# Tuning a nanobody against a PIN domain protein

A phenylalanine projects from a helix of the target, a PIN domain-containing protein from a Cyclobacteriaceae bacterium, and the starting nanobody gathers around it. All structures and binding changes here are computed predictions, not observations.

Target: MEKLFLDTNLLLDFVLDRKPFSDQAERIIQLRFTHKKRLFTSALSIANVAYVVRKAGQNPFQVIAEMMDWVEIVNLTKAEFSQTIKSTFKDFEDALQFYTALEVGADVIITRDLKDFSSSSIPVNSPTQYLRTIKE

Starting nanobody: QVQLQESGGGLVQAGGSLRLSCAGSGRIFSLVSLAWFRQAPGKEREFVSSIFSKERFQVYRDSVKGRFTIARDNAANAVYLQMNSLKPEDTAVYYCAASGLRSEDTYWGQGTQVTVSS

Predicted starting complex, target first:
């Protein structure tokens, strides 16, 4: 089964219904039913979602509990931090997310912010780009 | 184990409405994502709609958005599909499905026939 690593903004686009991005995020999440894709994100992304949804006036405990129905959480360990420190990424958090995706063996990173992952050896697609590769 | 049984199908004229129901087994029902699929004669089974365990997140196939509404009632162990403004292309067998996060298999009901005449 193909493994999709979802960045923080994709999660927020869906959870907070952020138009116009939420429709494509919804279609990515559909793929767990329609194409048996496995969806992953980092523990860091989950923490960031909890913070943002609280600031948006929602209950983060409820939102995260609901997200755990459809996305698998990848732990952060010293190994990811060690790899991040040695990386050529400009942004520490982006590097950390990349090495987390690498740890789970992600086949693709799904993000609206393609240039943030320009150093990635894992394929990086926007939701739109990835969906164009999917046979109905 | 999850067991699913659909009901509410039938014959309806174009522009009409139907409500499908799916009864699920025990407390495991409240922990899984629930979905509706459909299969027209000679076509592959296609996704229609899904609802996650907390009811808050709902996903729709583009061709049914605005016409179909999925809902779940965890107290009744049921999921519903309200189908409005029905079109002949909605004619299919409709299946209720359940999938857990860590399961690679989908549990299926037996299906209920929906026929939309012009």
């Amino acid at each position: 089964m193909e493994k999709l690593f979802l960045d923080t903004n994709l999660l927020l686009d869906f959870v907070l219904d952020r138009k116009p991005f939420s429709d494509q995020a919804e279609r990515i999440i559909q793929l767990r039913f329609t194409h048996k894709k496995r969806l992953f994100t980092s523990a860091l992304s989950i923490a960031n979602v909890a913070y943002v949804v609280r600031k948006a006036g929602q209950n983060p405990f409820q939102v995260i509990a609901e997200m755990m129905d459809w996305v698998e959480i990848v732990n952060l360990t010293k190994a990811e931090f060690s790899q991040t420190i040695k990386s050529t990424f400009k942004d520490f958090e982006d590097a950390l997310q990349f090495y987390t995706a690498l740890e789970v063996g992600a086949d693709v990173i799904i993000t609206r912010d393609l240039k943030d992952f320009s150093s990635s050896s894992i394929p990086v697609n926007s939701p739109t780009q990835y969906l164009r590769t999917i046979k109905e | 184990q999850v067991q699913l049984q659909e009901s509410g199908g039938g014959l309806v004229q174009a522009g009409g409405s139907l409500r499908l129901s799916c009864a699920g087994s025990g407390r495991i029902f409240s922990l899984v994502s629930l979905a509706w699929f459909r299969q027209a004669p000679g076509k592959e089974r296609e996704f229609v709609s899904s609802i996650f365990s907390k009811e808050r997140f709902q996903v729709y196939r583009d061709s049914v958005k605005g016409r179909f509404t999925i809902a779940r009632d965890n107290a009744a162990n049921a999921v519903y599909l309200q189908m409005n403004s029905l079109k002949p292309e909605d004619t299919a067998v409709y299946y209720c499905a359940a999938s857990g996060l860590r399961s690679e298999d989908t549990y299926w009901g037996q299906g209920t026939q929906v026929t939309v005449s012009s």

That residue is target Phe33. Nearby, the nanobody's CDR2 loop meets target Glu66, Asp69 and Trp70, while CDR3 reaches target Arg32. All mutations are in the nanobody, and numbering is sequential along each chain. Each mutant is compared with the working design, the best so far.

## Mutant 1

What does F52G+K54L+R56L+L101I do? Predicted binding is improved, and this becomes the working design.

CDR2 gives up a ring against target Phe33 and Trp70 and a salt bridge to Glu66, but its backbone at positions 54–57 now hydrogen-bonds to Glu66. Glycine may let the loop settle closer, though no mutation is tested alone. In CDR3, Ile101 adds contact with target Val71.

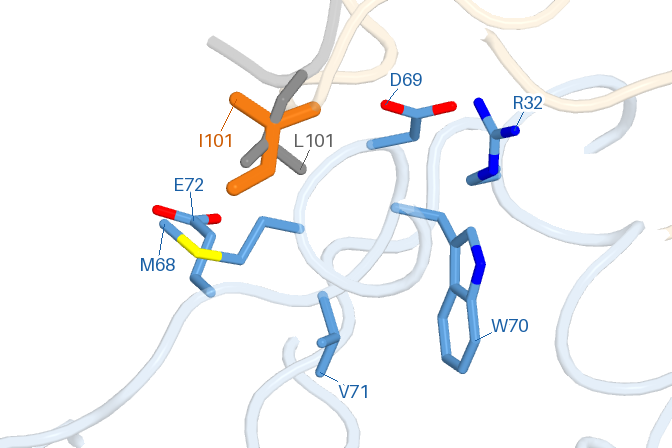
L101I beside target Arg32 and Met68 through Glu72, with the old side chain gray, the new orange and the target blue. Here and below, any dashes link polar atoms that lie close in one sampled model; the description keeps to bonds found in a majority of the models.

## Mutant 2

How does S53N+R102Y fare? It is a poorer predicted binder.

In CDR2, Asn53 keeps the backbone hydrogen bond to target Asp69 but loses serine's additional one. That may outweigh removing CDR3's Arg102 from beside the similarly charged target Arg38.

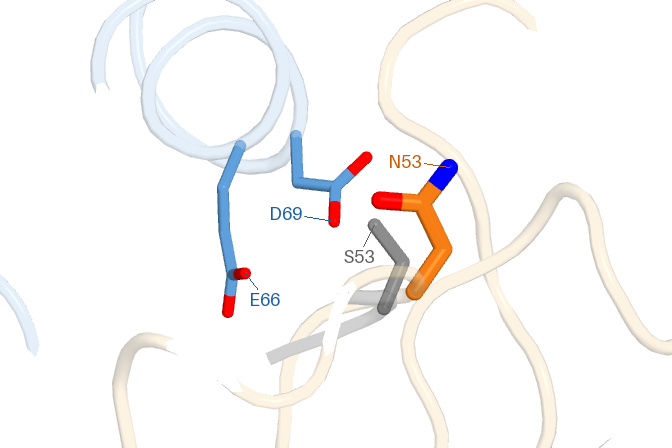
S53N near target Glu66 and Asp69.

## Mutant 3

What about L56H+S103Y? Predicted binding is greatly reduced.

Nanobody Leu56 had rested against target Gln62, Val63 and Glu66, and Ser103 against target Lys36. The mutant cannot be placed reliably, leaving the cause unclear.

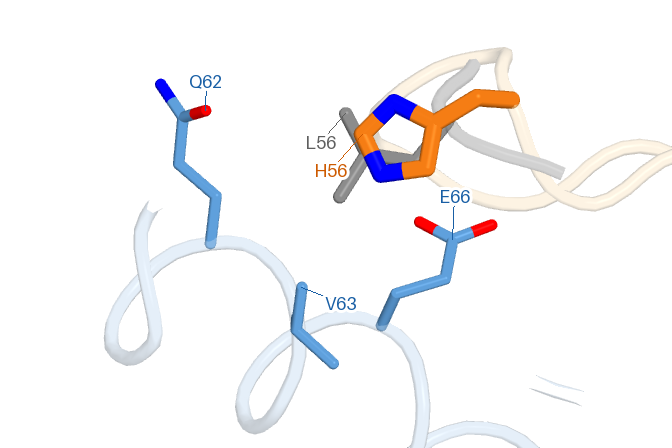
L56H near target Gln62, Val63 and Glu66.

## Mutant 4

What follows from S33I+G100Y? Predicted binding is greatly improved, and both mutations are kept.

In CDR1, position 33 trades a hydrogen bond to target Asp69 for packing against Phe33 and Trp70. Nanobody Ser50, Phe57 and Val59 also gain contact with that tryptophan. Tyr100 retains glycine's backbone bond to target Arg32, so burying the aromatic patch seems the likelier explanation, although neither mutation is isolated.

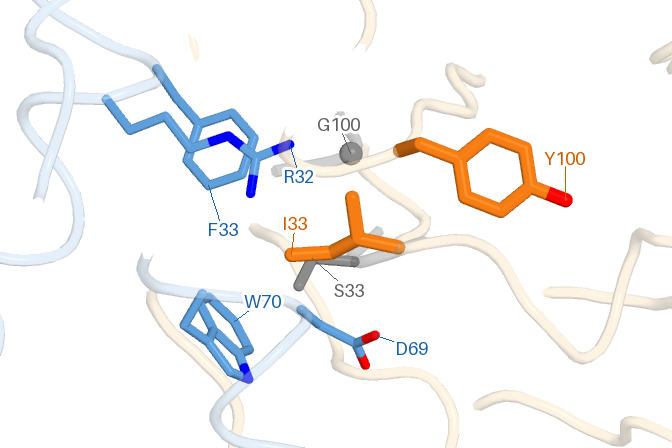
S33I+G100Y with target Arg32, Phe33, Asp69 and Trp70.

## Mutant 5

How does CDR2 respond to I51V+L54Y+L56I+F57Y? The result is a much poorer predicted binder.

Nanobody Tyr57 gains a hydrogen bond to the target's Val15 backbone, but positions 50, 57 and 59 all lose target Trp70, and Ile56 loses target Val63. The new bond apparently cannot replace that hydrophobic packing.

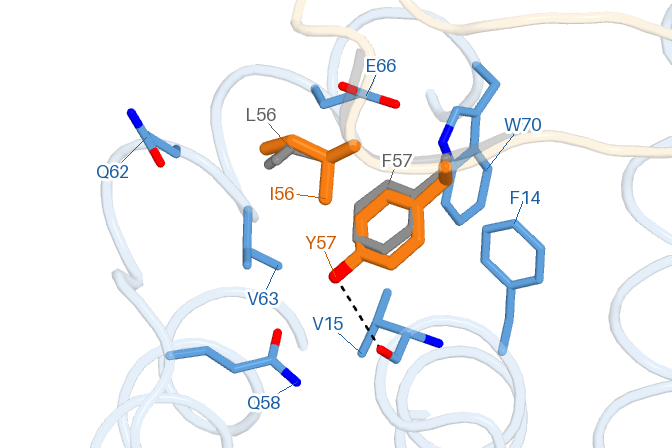
L56I+F57Y with target Val15, Val63, Glu66 and Trp70.

## Mutant 6

What does L31R+G52D+L54Q+S99E bring? Predicted binding is sharply reduced.

No dependable bound structure emerges. Nanobody Gly52 lay near target Glu66 and Asp69, so an aspartate there might be repelled, but the other mutations could also contribute.

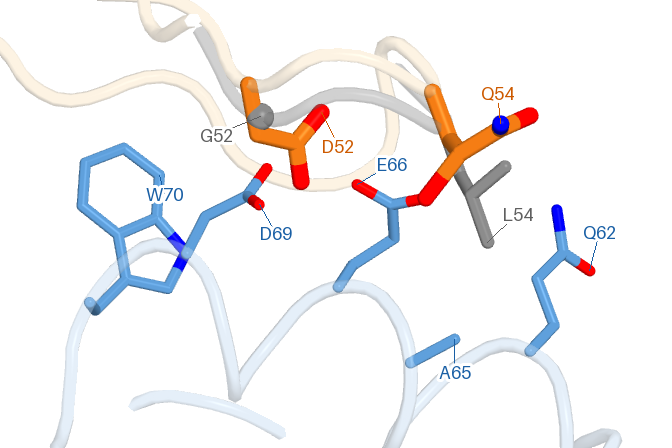
G52D+L54Q near target Gln62, Glu66 and Asp69.

## Mutant 7

What happens with I33F+S53H? This is a far poorer predicted binder.

The new phenylalanine touches target Phe33 but misses Trp70, which nanobody Ser50 and Phe57 also lose. His53 still hydrogen-bonds to target Asp69. The larger side chains may disturb the fit around the aromatic patch.

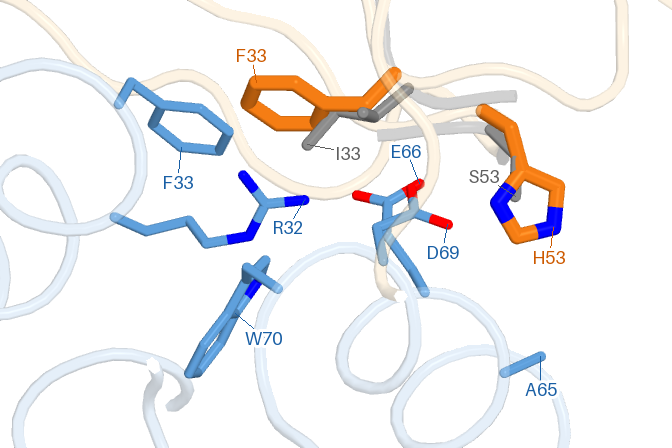
I33F+S53H with target Phe33, Asp69 and Trp70.

## Mutant 8

How does E55R+S99L+Y100F+I101T compare? Predicted binding is greatly reduced.

In CDR3, Thr101 gains hydrogen bonds but gives up packing against target Arg32, Val71 and Glu72. Leu99 exchanges a hydrogen bond to target Arg32 for contact with Phe33, which nanobody Phe37 and Ser50 lose. Either trade could be costly; positions 55 and 100 keep their backbone bonds.

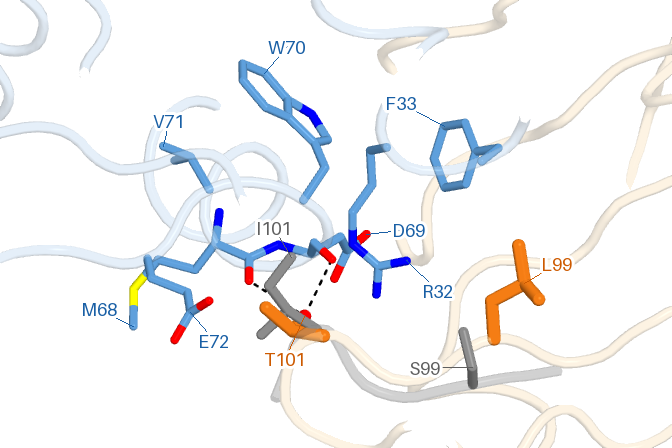
S99L+I101T with target Arg32, Phe33, Val71 and Glu72.

## Mutant 9

What does S103E do alone? Predicted binding is reduced.

Neither side chain at this CDR3 position touches the target consistently. Nanobody Ser50, Phe57 and Val59 lose target Trp70, suggesting an indirect effect.

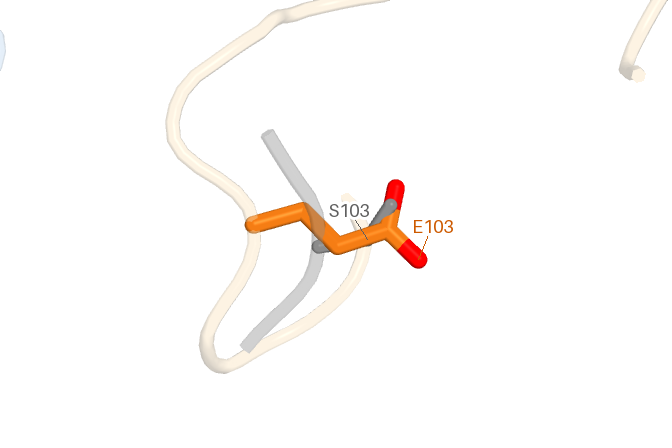
S103E, with no target residue close enough to draw.

## Mutant 10

And G52R+Q58H? It is a much poorer predicted binder.

Both original CDR2 residues only grazed the target, and the mutant's placement is uncertain. Arginine might seem suited to the acidic surroundings, but both charges tried at position 52 accompany large losses, hinting that space is limited.

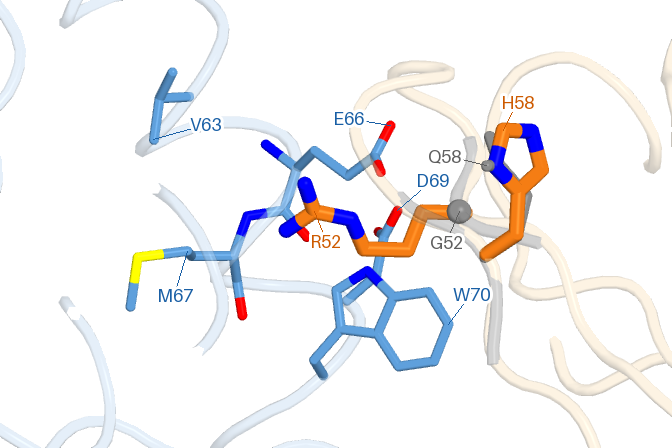
G52R+Q58H laid onto the working design's pose, near target Glu66, Asp69 and Trp70.

## Mutant 11

What comes of L31S? It is a better predicted binder and becomes the working design.

Either CDR1 residue merely brushes target Asp69. Nanobody Ile33 gains contact with that aspartate, while Tyr100 loses its bond to target Arg32. These shifts do not clearly explain the gain.

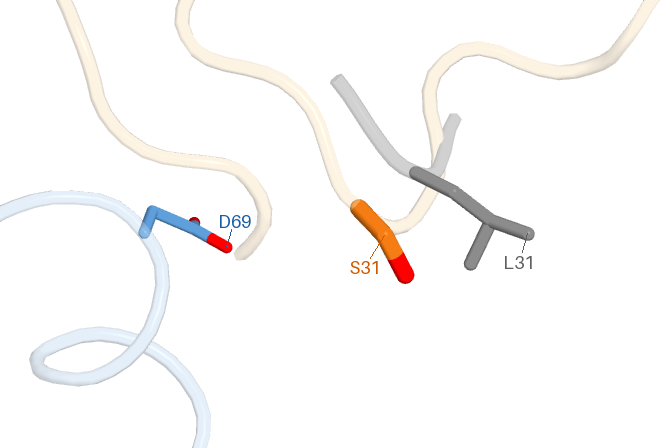
L31S beside target Asp69.

## Mutant 12

How does E55G fare? Predicted binding is essentially unchanged, and the working design keeps Glu55.

This CDR2 position bonds to target Glu66 through its backbone, which glycine also supplies, so the side chain seems dispensable.

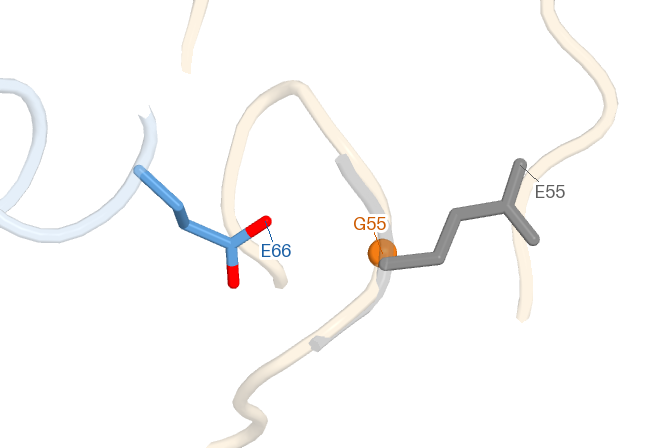
E55G beside target Glu66.

## Mutant 13

What about Q58S+S103E? Predicted binding is sharply reduced.

Nanobody position 58 loses a marginal contact with target Glu26, and Ile101 loses its packing against target Asp69. S103E was already unfavorable alone, but the contacts hardly explain so large a drop.

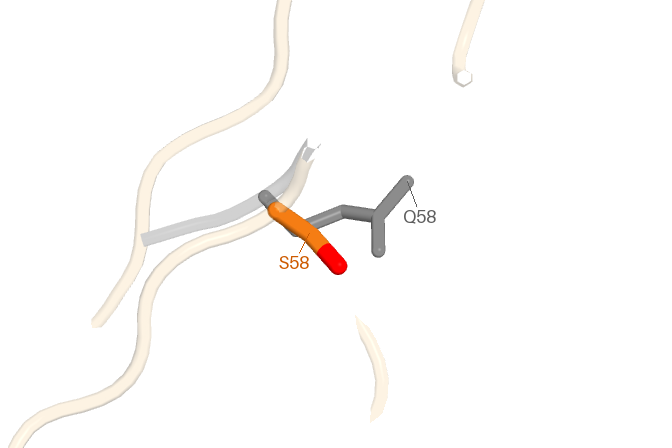
Q58S, with no target residue within drawing range.

## Mutant 14

Where does S31T+I33T+R102T+T106P lead? It gives a poorer predicted binder.

Nanobody Thr33 hydrogen-bonds to target Asp69 but loses Trp70, resembling the original serine. Pro106 reaches target Phe33 as nanobody Phe47 and Ser50 leave it, while Thr31 and Thr102 remain peripheral. A polar residue may cover the aromatic patch less well.

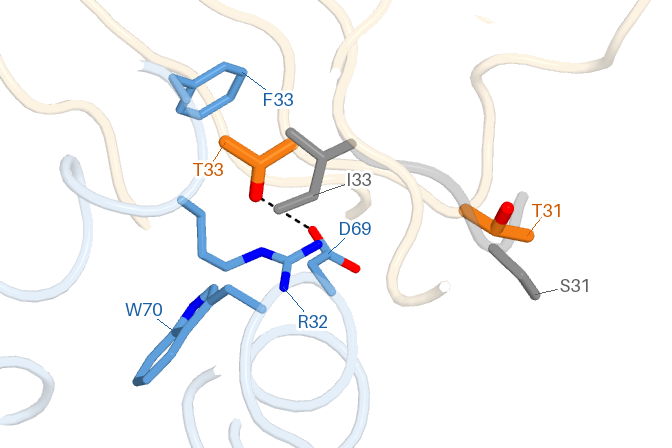
S31T+I33T with target Arg32, Phe33, Asp69 and Trp70.

## Mutant 15

What does I51F do? Predicted binding is greatly reduced.

Both CDR2 side chains only skim target Trp70, though neighboring Ser50 loses its packing there. The ring may distort the loop, but the contacts reveal little.

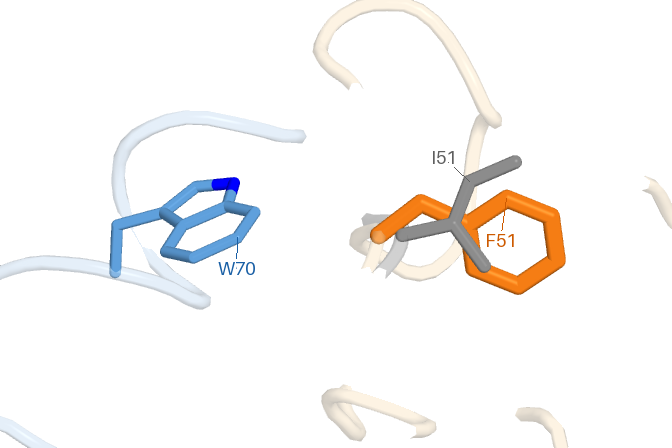
I51F near target Trp70.

## Mutant 16

How does S99F compare? It is a poorer predicted binder.

Like leucine earlier, phenylalanine at this CDR3 position contacts target Phe33 but forfeits the hydrogen bond to Arg32. Nanobody Ser50 again loses target Trp70. A small polar side chain appears to fit better.

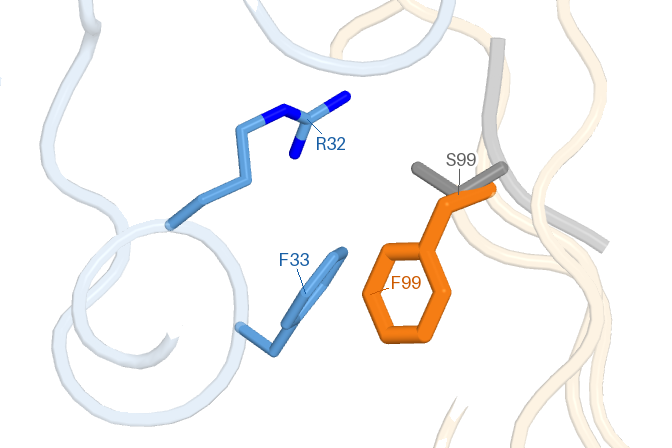
S99F with target Arg32 and Phe33.

## Mutant 17

What happens with L56Y+Y100R+I101P+R102H? Predicted binding is reduced by a wide margin.

In CDR3, Pro101 keeps only target Asp69 among isoleucine's packing partners. In CDR2, Tyr56 loses target Gln62. New hydrogen bonds from nanobody positions 56, 100 and 102 apparently do not compensate.

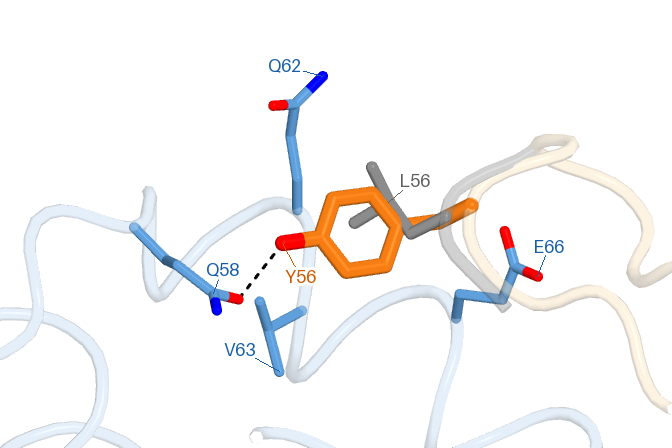
L56Y with target Gln58, Gln62, Val63 and Glu66.

## What this target wants

The best design is mutant 11, a far better predicted binder than the start, with a confidently modelled interface. It carries L31S+S33I+F52G+K54L+R56L+G100Y+L101I.

Final nanobody: QVQLQESGGGLVQAGGSLRLSCAGSGRIFSSVILAWFRQAPGKEREFVSSIGSLELFQVYRDSVKGRFTIARDNAANAVYLQMNSLKPEDTAVYYCAASYIRSEDTYWGQGTQVTVSS

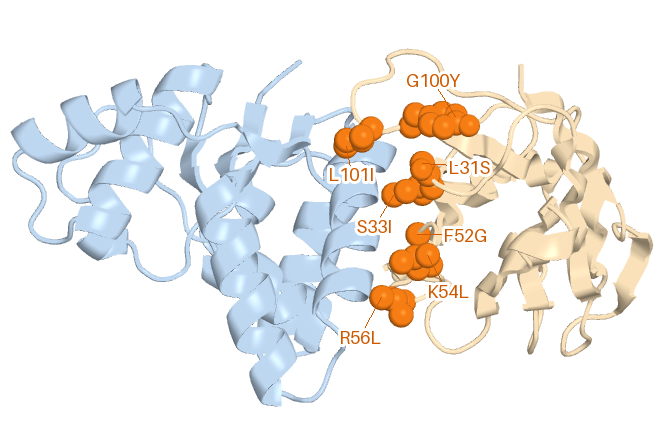
The final complex, with the target pale blue, the nanobody pale orange and mutated side chains as orange spheres.

The predictions favor hydrophobic cover for target Phe33 and Trp70. Nanobody Ile33 and Ser50 touch both rings, Phe37 and Phe47 flank the first, and Phe57 and Val59 the second. Designs with isoleucine at position 33 fare better than those with a polar or aromatic residue, though other mutations always accompany the change.

In CDR2, the favored combination is a tiny Gly52, Ser53 bonded to target Asp69, and leucines at 54 and 56, with the backbone holding target Glu66. CDR3 does best with small, polar Ser99 and branched, hydrophobic Ile101, and CDR1 prefers serine to leucine at 31. In the framework, Asp62 pairs with target Arg27, and Lys65 with target Asp23 and Glu26.

The predictions argue against phenylalanine at nanobody position 51, bulk at 99, glutamate at 103 and, less certainly, charge at 52. They also discourage trading hydrophobic packing, especially around target Trp70, for extra hydrogen bonds.